The starting design was a 125-residue nanobody (VHH) directed at a bacterial dipeptidyl-peptidase SH3 domain-containing protein from Sphingomonadaceae, and it had no well-defined position on that target. All structures were computed, and each effect on binding was a judgement drawn from a predicted interface, not a measurement.

Target sequence: MALDPRTHAARRDLADIRLAEYVFAPHYVEPLARIVLRDGVLRESPAADAAIVTHVKAGEAFDLLDTVGETMWGIATQQGLVGYIKAEAIGAGPQEAQA

Starting nanobody sequence: QVQLQESGGGTVQPGGSLKLSCSAAPELAPRIRQEGWFRQAPGQEREFVAGINRYSRLKYYADSVKGRFTISRDNAMNAVYLQMNSVKAEDTAVYYCAAGDGAVIPTGDEDFKYWGQGTQVTVSS

Co-folded model of the target and the binder:
Amino acid sequence: MALDPRTHAARRDLADIRLAEYVFAPHYVEPLARIVLRDGVLRESPAADAAIVTHVKAGEAFDLLDTVGETMWGIATQQGLVGYIKAEAIGAGPQEAQA
Amino acid sequence: QVQLQESGGGTVQPGGSLKLSCSAAPELAPRIRQEGWFRQAPGQEREFVAGINRYSRLKYYADSVKGRFTISRDNAMNAVYLQMNSVKAEDTAVYYCAAGDGAVIPTGDEDFKYWGQGTQVTVSS
């Protein structure tokens, strides 16, 4: 319940299914592996002026958890940080085994 | 005539497994961006069970089914599935396949435009 939203992917409405033992949420999502296509920023909320959690670089891994308008909510896994990033900065993951 | 067709319903013992299927008509399939399963027990409101977004490929589950049910999709067959494991008496309901053209989290039935007729799942000892 008292998990830091910048390090543990849990919102009021949705949580990473891997947190199911630790938090209640009405819905849970299975993460999908993606990559960062270009340098960008991870923010605390979907708003364009939301506070920056961290900077990410092209090639970093990103666990996608949700799409919110033009942003994606997820985990910059190499940094262990959670936030929102522009959807255009996120591409297919390393396991694009089928189309 | 029928745009979405469920199958696979039936009677299953508590702790057992059942797999539901939903097929989309060929003319509907290109317009679908999200698919979901809802259920309704007698005297209760229809509730979200699981959903999948075709664009992001993200899969979502209601708290009541997390860890027990799995949604999946077969793109070649234009089919979506609900694998029900470790079923409980409270899973007894009519299960509806639903589809929509939106890009938001499929959490409410107002987010879905197309609905199947429903298939009965009964969990009984």

Residues were numbered sequentially along each chain, not by an antibody scheme. Mutations were made in the nanobody, each variant being built on the best design so far, called the working design.

Carrying Arg57→Lys and Leu58→Gln in CDR2, the nanobody was predicted to be a weaker binder than the starting design. The pair kept a positive charge at position 57 and made position 58 polar. Neither design docked convincingly, so contacts could not explain the difference, and both mutations were dropped.

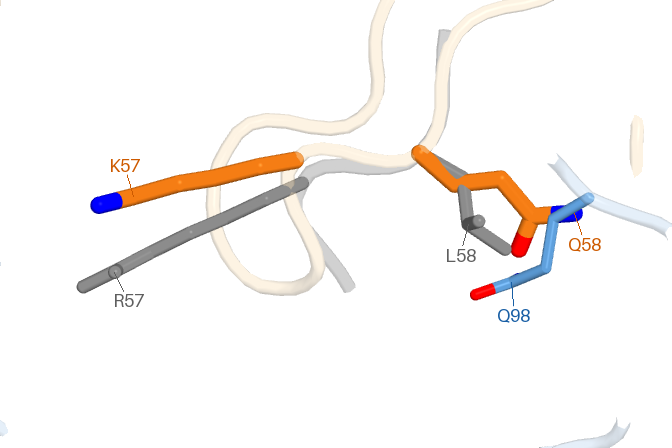
Arg57→Lys and Leu58→Gln near target Gln98, with the old binder laid onto the new pose; in close-ups, old side chains are gray, new ones orange and target residues blue. Throughout, dashed lines are the polar contacts of just the one model drawn; some don't hold up in repeat predictions, and the text doesn't count them.

Relative to the starting design, Tyr55→Glu in CDR2 made the nanobody a far better predicted binder. It now took up a defined pose, although Glu55 itself made no lasting contact with the target. Exchanging an aromatic ring for a carboxylate may have acted indirectly, through the shape or charge of this arginine-rich loop. This variant became the working design.

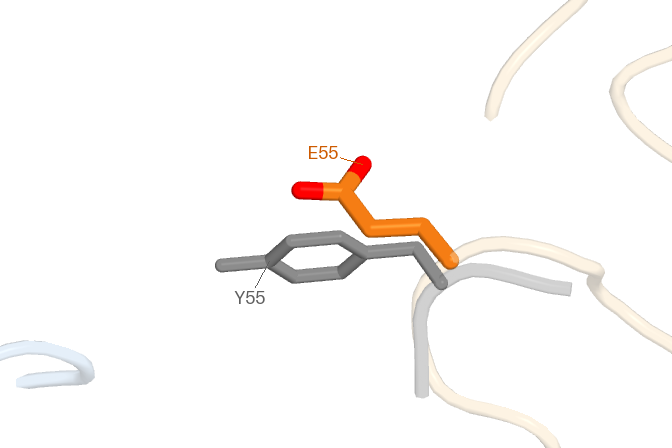
Tyr55→Glu, with no target residue close enough to be drawn.

With Tyr60→Met in CDR2, predicted binding suffered. Tyr60 had rested against target Leu14 and Val29 and formed a hydrogen bond to target Asp66. Methionine preserved the hydrophobic contacts but had no hydroxyl to offer the aspartate, and the missing bond was the likely cost. Tyr60 was retained.

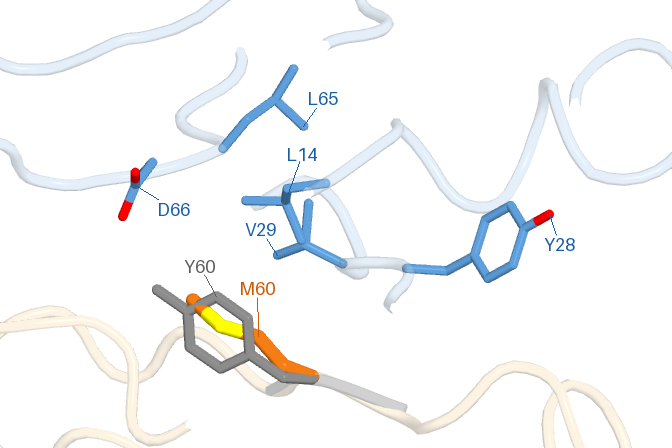
Tyr60→Met, with target Leu14, Tyr28, Val29, Leu65 and Asp66.

Carrying Tyr60→Gln, the nanobody was probably a much weaker binder than the working design, and it no longer had a reliable pose. Glutamine can form hydrogen bonds but offers little nonpolar surface to target Leu14 and Val29. Set beside the milder effect of methionine, this suggested that hydrophobic packing was the more basic requirement here. The mutation was rejected.

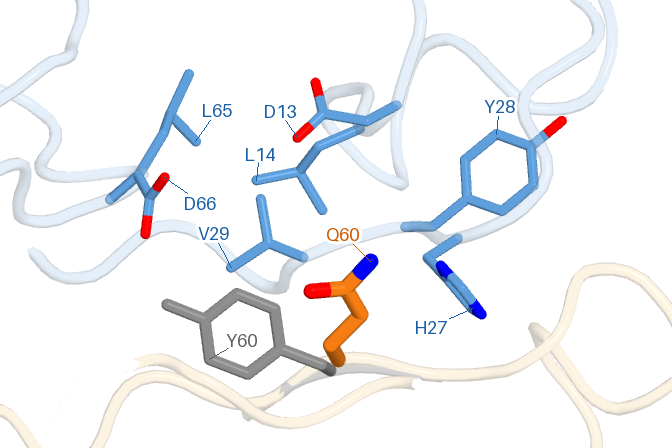
Tyr60→Gln laid onto the earlier design's pose, with target Leu14, Val29, Asp66 and their neighbors.

Relative to the working design, Arg54→Leu with Ser56→Thr in CDR2 gave a better predicted binder. Position 54 had no persistent target contact as either residue, and the backbone at position 56 kept its hydrogen bond to target Arg34. Removing a positive charge or adding a β-branched side chain might have steadied the loop, but the contacts did not distinguish these possibilities. Both mutations were carried forward.

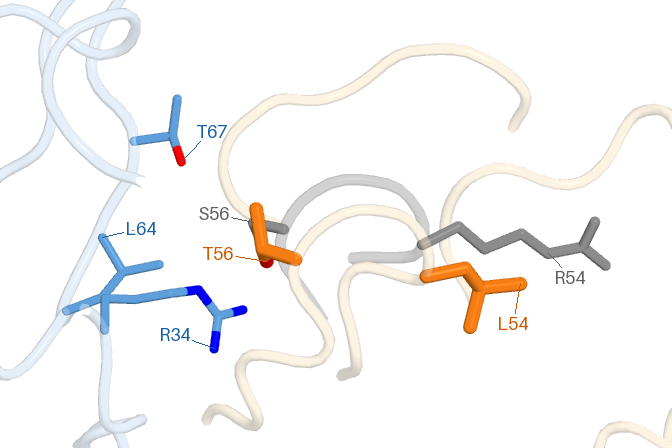
Arg54→Leu and Ser56→Thr, with target Arg34, Leu64 and Thr67.

With Arg57→Gly in CDR2, computed binding improved. Both residues only grazed target Leu32, and the contact changes lay elsewhere: nanobody Thr56 began to pack against target Leu64, while nanobody Asp63 lost a hydrogen bond to target Tyr28. Glycine may have let the loop settle closer, or relieved repulsion between the arginine and target Arg34. Gly57 entered the working design.

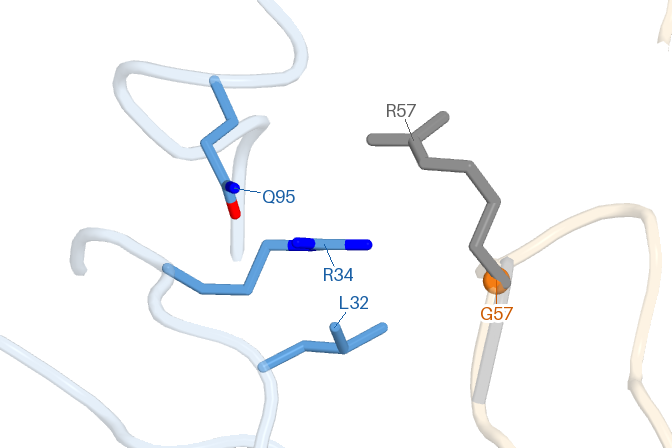
Arg57→Gly, with target Leu32, Arg34 and Gln95.

Carrying Leu58→Tyr and Lys59→Phe in CDR2, the nanobody was expected to bind far more weakly than the working design. Leu58 had nestled among target Val29, Leu32, Leu64, Leu65 and Asp66, a largely hydrophobic patch on the strands, while the main chain of Lys59 had hydrogen-bonded to that of target Glu30. With both positions aromatic, no dependable pose remained. Crowding was plausible, although this variant alone could not assign it to either ring. Neither mutation was kept.

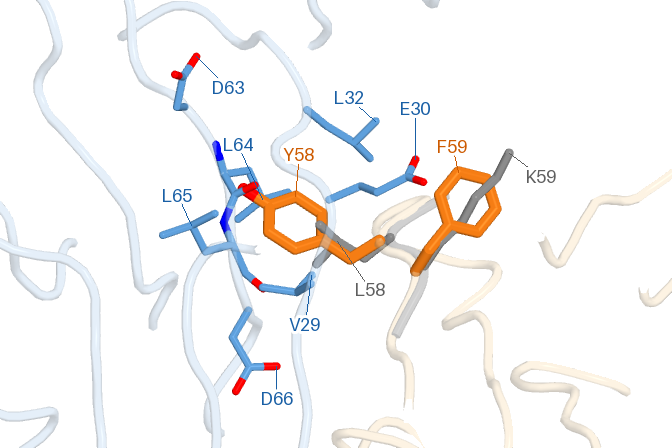
Leu58→Tyr and Lys59→Phe laid onto the earlier design's pose, with target Val29, Glu30, Leu32 and Asp63 through Asp66.

Relative to the working design, Thr56→Ser with Tyr60→Asn in CDR2 produced a much poorer predicted binder. Ser56 kept the backbone bond to target Arg34 but, lacking threonine's methyl group, no longer packed against target Leu64. Asn60 still touched target Val29 and found a hydrogen bond to target His27, but gave up the contacts with target Leu14 and Asp66. Nanobody Asp63 also lost its packing against target Pro26. The new bond apparently could not offset these losses, and the pair was discarded.

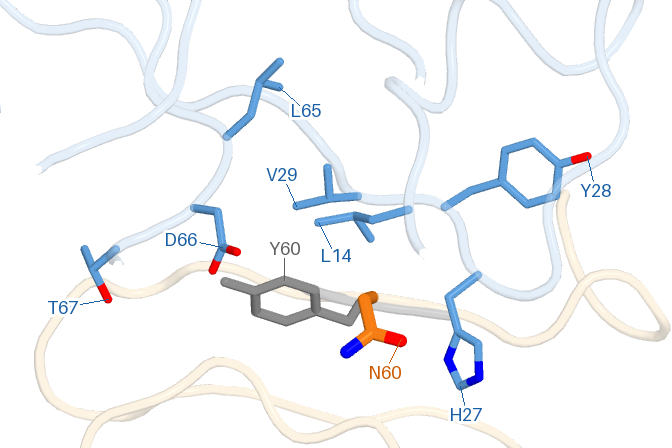
Tyr60→Asn, with target Leu14, His27, Val29, Asp66 and their neighbors.

With Pro106→Val and Gly108→Lys in CDR3, modelled binding improved. Neither position held a steady contact with the target before or after. Replacing proline and glycine changes the conformations open to a loop, so the pair may have helped to position the intervening Thr107, though the contacts gave no direct explanation. Both mutations were adopted.

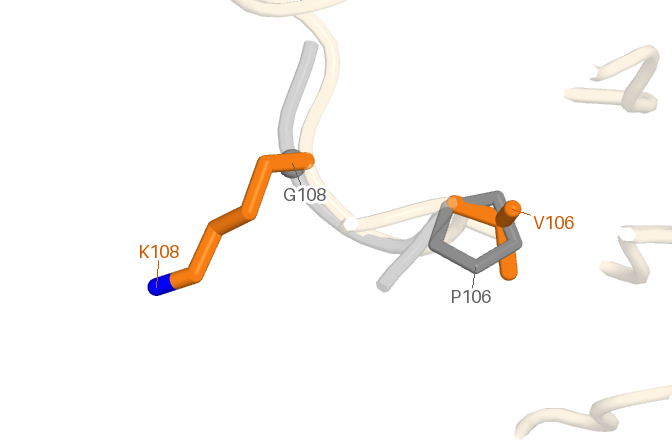
Pro106→Val and Gly108→Lys, with no target residue close enough to be drawn.

Carrying Ala103→Asn in CDR3, the nanobody probably bound about as well as the working design. Neither the methyl group nor the larger, polar amide engaged the target consistently, as would fit a position outside the interface. Ala103 was left in place.

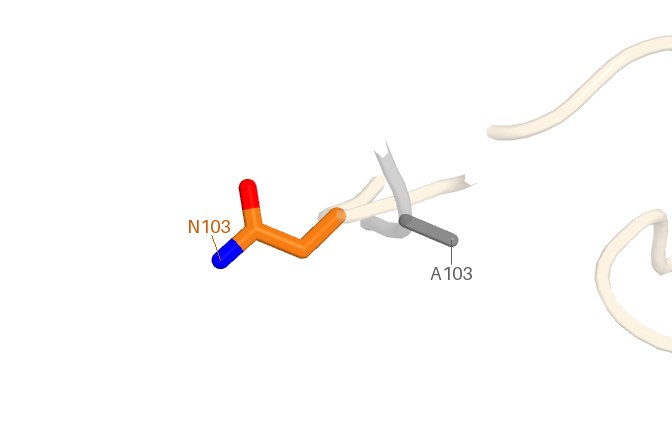
Ala103→Asn, with no target residue close enough to be drawn.

Relative to the working design, Leu58→Phe in CDR2 with Thr107→Leu in CDR3 made the nanobody a far poorer predicted binder. Leu58 had occupied the target's hydrophobic patch and Thr107 had leaned on target His27, whereas the variant could not be placed with confidence. Both replacements were larger and nonpolar, suggesting that added hydrophobic bulk did not substitute for fit, although their effects were not separated. Both were rejected.

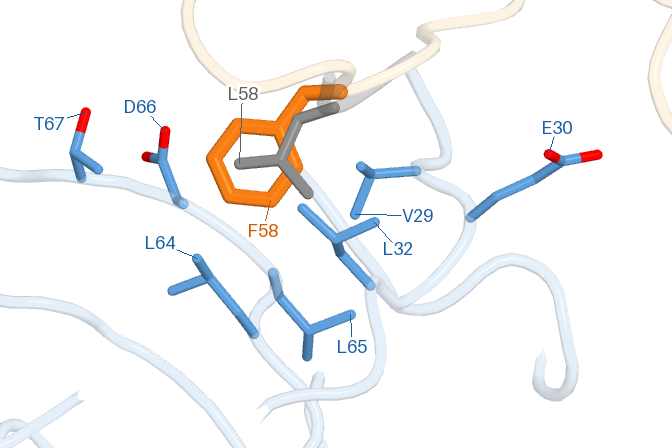
Leu58→Phe, with target Val29, Glu30, Leu32 and Leu64 through Thr67.

With Val104→Asn in CDR3, predicted binding was essentially unaffected. Like its neighbor at position 103, this residue made no sustained target contact in either form, so the switch from nonpolar to polar had little to disturb. The working design kept Val104.

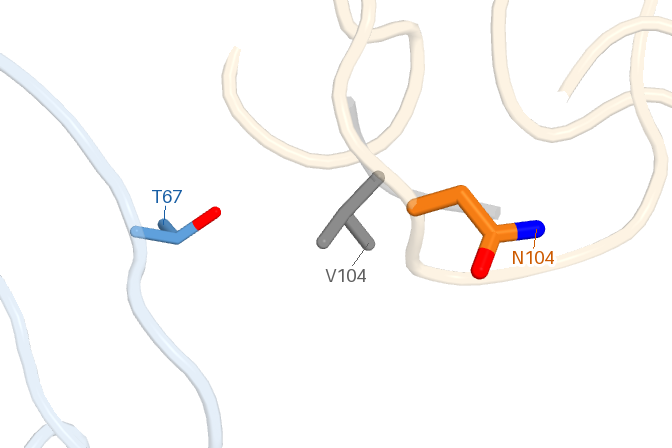
Val104→Asn, with target Thr67.

Carrying Leu58→Tyr alone, the nanobody was predicted to be a much weaker binder than the working design. The defined pose disappeared, and with it leucine's packing around target Val29, Leu32 and Leu64. Tyrosine at this position was therefore sufficient to disrupt the modelled interface, presumably because its rigid, hydroxyl-bearing ring did not fit a site suited to a compact aliphatic group. Leu58 stayed.

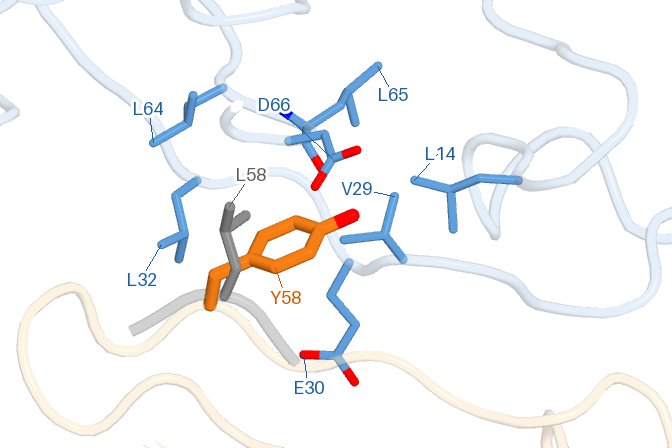
Leu58→Tyr laid onto the earlier design's pose, with target Leu14, Val29, Glu30, Leu32 and Leu64 through Asp66.

Relative to the working design, Lys59→Tyr in CDR2 gave a poorer predicted binder. The main-chain hydrogen bond with target Glu30 survived, but the packing that Lys59 had by then made against that residue was lost, as was the contact between nanobody Thr56 and target Leu64. A flexible, positively charged side chain probably suited the neighboring glutamate better than a ring did. The mutation was not kept.

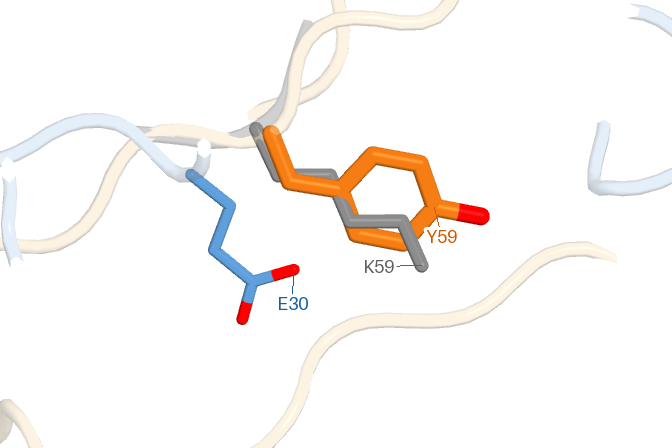
Lys59→Tyr, with target Glu30.

With Asn53→Val and Leu58→Ala in CDR2, computed binding suffered greatly. Asn53 had only brushed target Thr67, whereas Leu58 had been central to the interface, and the variant had no credible pose. Alanine would be expected to leave the hydrophobic patch underfilled, although a contribution from Val53 could not be excluded. The pair was discarded.

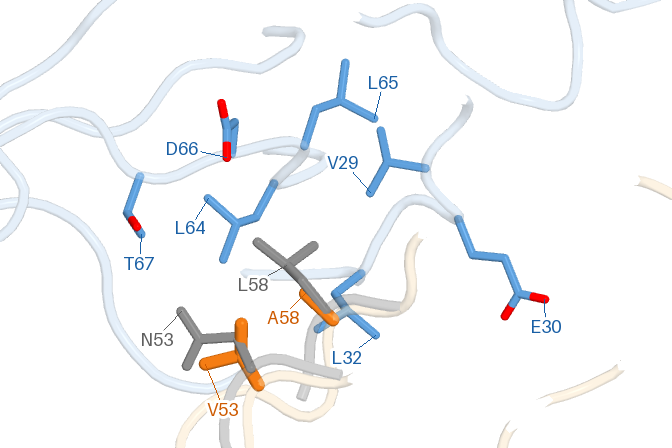
Asn53→Val and Leu58→Ala laid onto the earlier design's pose, with target Val29, Glu30, Leu32 and Leu64 through Thr67.

Carrying Ala29→Ile in CDR1 and Asn53→Lys in CDR2, the nanobody was probably a far weaker binder than the working design. Position 29 made no stable target contact as either residue. Lys53, in place of asparagine's glancing contact, formed a salt bridge with target Asp66 and hydrogen bonds to target Thr67, including its backbone, but nanobody Leu58 lost its packing against target Val29. The new polar interactions may have pulled the loop out of its seat, or Ile29 may have acted indirectly. Neither mutation was retained.

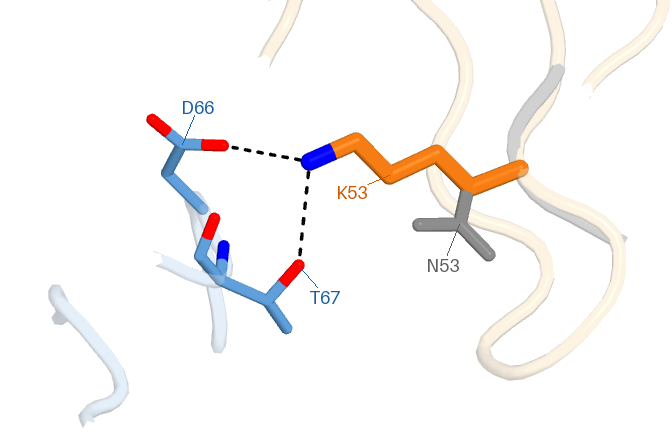
Asn53→Lys, with target Asp66 and Thr67.

The best design overall was thus the one carrying Arg54→Leu, Tyr55→Glu, Ser56→Thr, Arg57→Gly, Pro106→Val and Gly108→Lys. It had a confidently modelled interface and was predicted to bind far better than the starting design.

Final nanobody sequence: QVQLQESGGGTVQPGGSLKLSCSAAPELAPRIRQEGWFRQAPGQEREFVAGINLETGLKYYADSVKGRFTISRDNAMNAVYLQMNSVKAEDTAVYYCAAGDGAVIVTKDEDFKYWGQGTQVTVSS

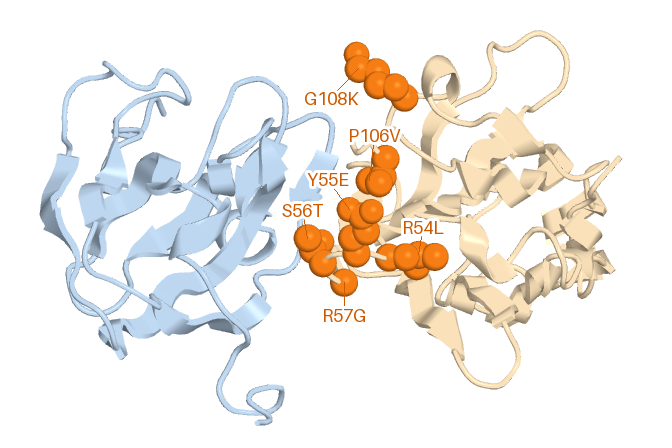
The whole final complex, with the target in pale blue, the nanobody in pale orange and side chains that differ from the start as orange spheres.

Against this target, the predictions favored an interface centered on CDR2. They called for a medium-sized aliphatic residue, leucine, at nanobody position 58, against target Val29, Leu32 and Leu64 through Asp66. At position 60 they preferred tyrosine, which both covered target Leu14 and Val29 and hydrogen-bonded to target Asp66. Lysine suited position 59 beside target Glu30, while Thr56 combined a backbone bond to target Arg34 with packing on target Leu64.

The framework extended this surface, although these positions were not varied. Nanobody Tyr61 paired its backbone with that of target Tyr28 and lay against target Glu30. Nanobody Asp63 contacted target Phe24, Pro26 and Tyr28, with a main-chain bond to Pro26, and nanobody Lys66 rested on target Ala20 and Tyr28. Nanobody Phe48 and the CDR3 residue Thr107 both met target His27.

The predicted gains came mostly at positions with little or no direct contact, favoring glutamate at 55, glycine at 57 and the paired changes at 54/56 and 106/108, while positions 103 and 104 tolerated asparagine. The predictions argued against enlarging, and probably shrinking, Leu58, against an aromatic ring at 59 or a polar amide at 60, and against gaining polar contacts at the expense of hydrophobic packing.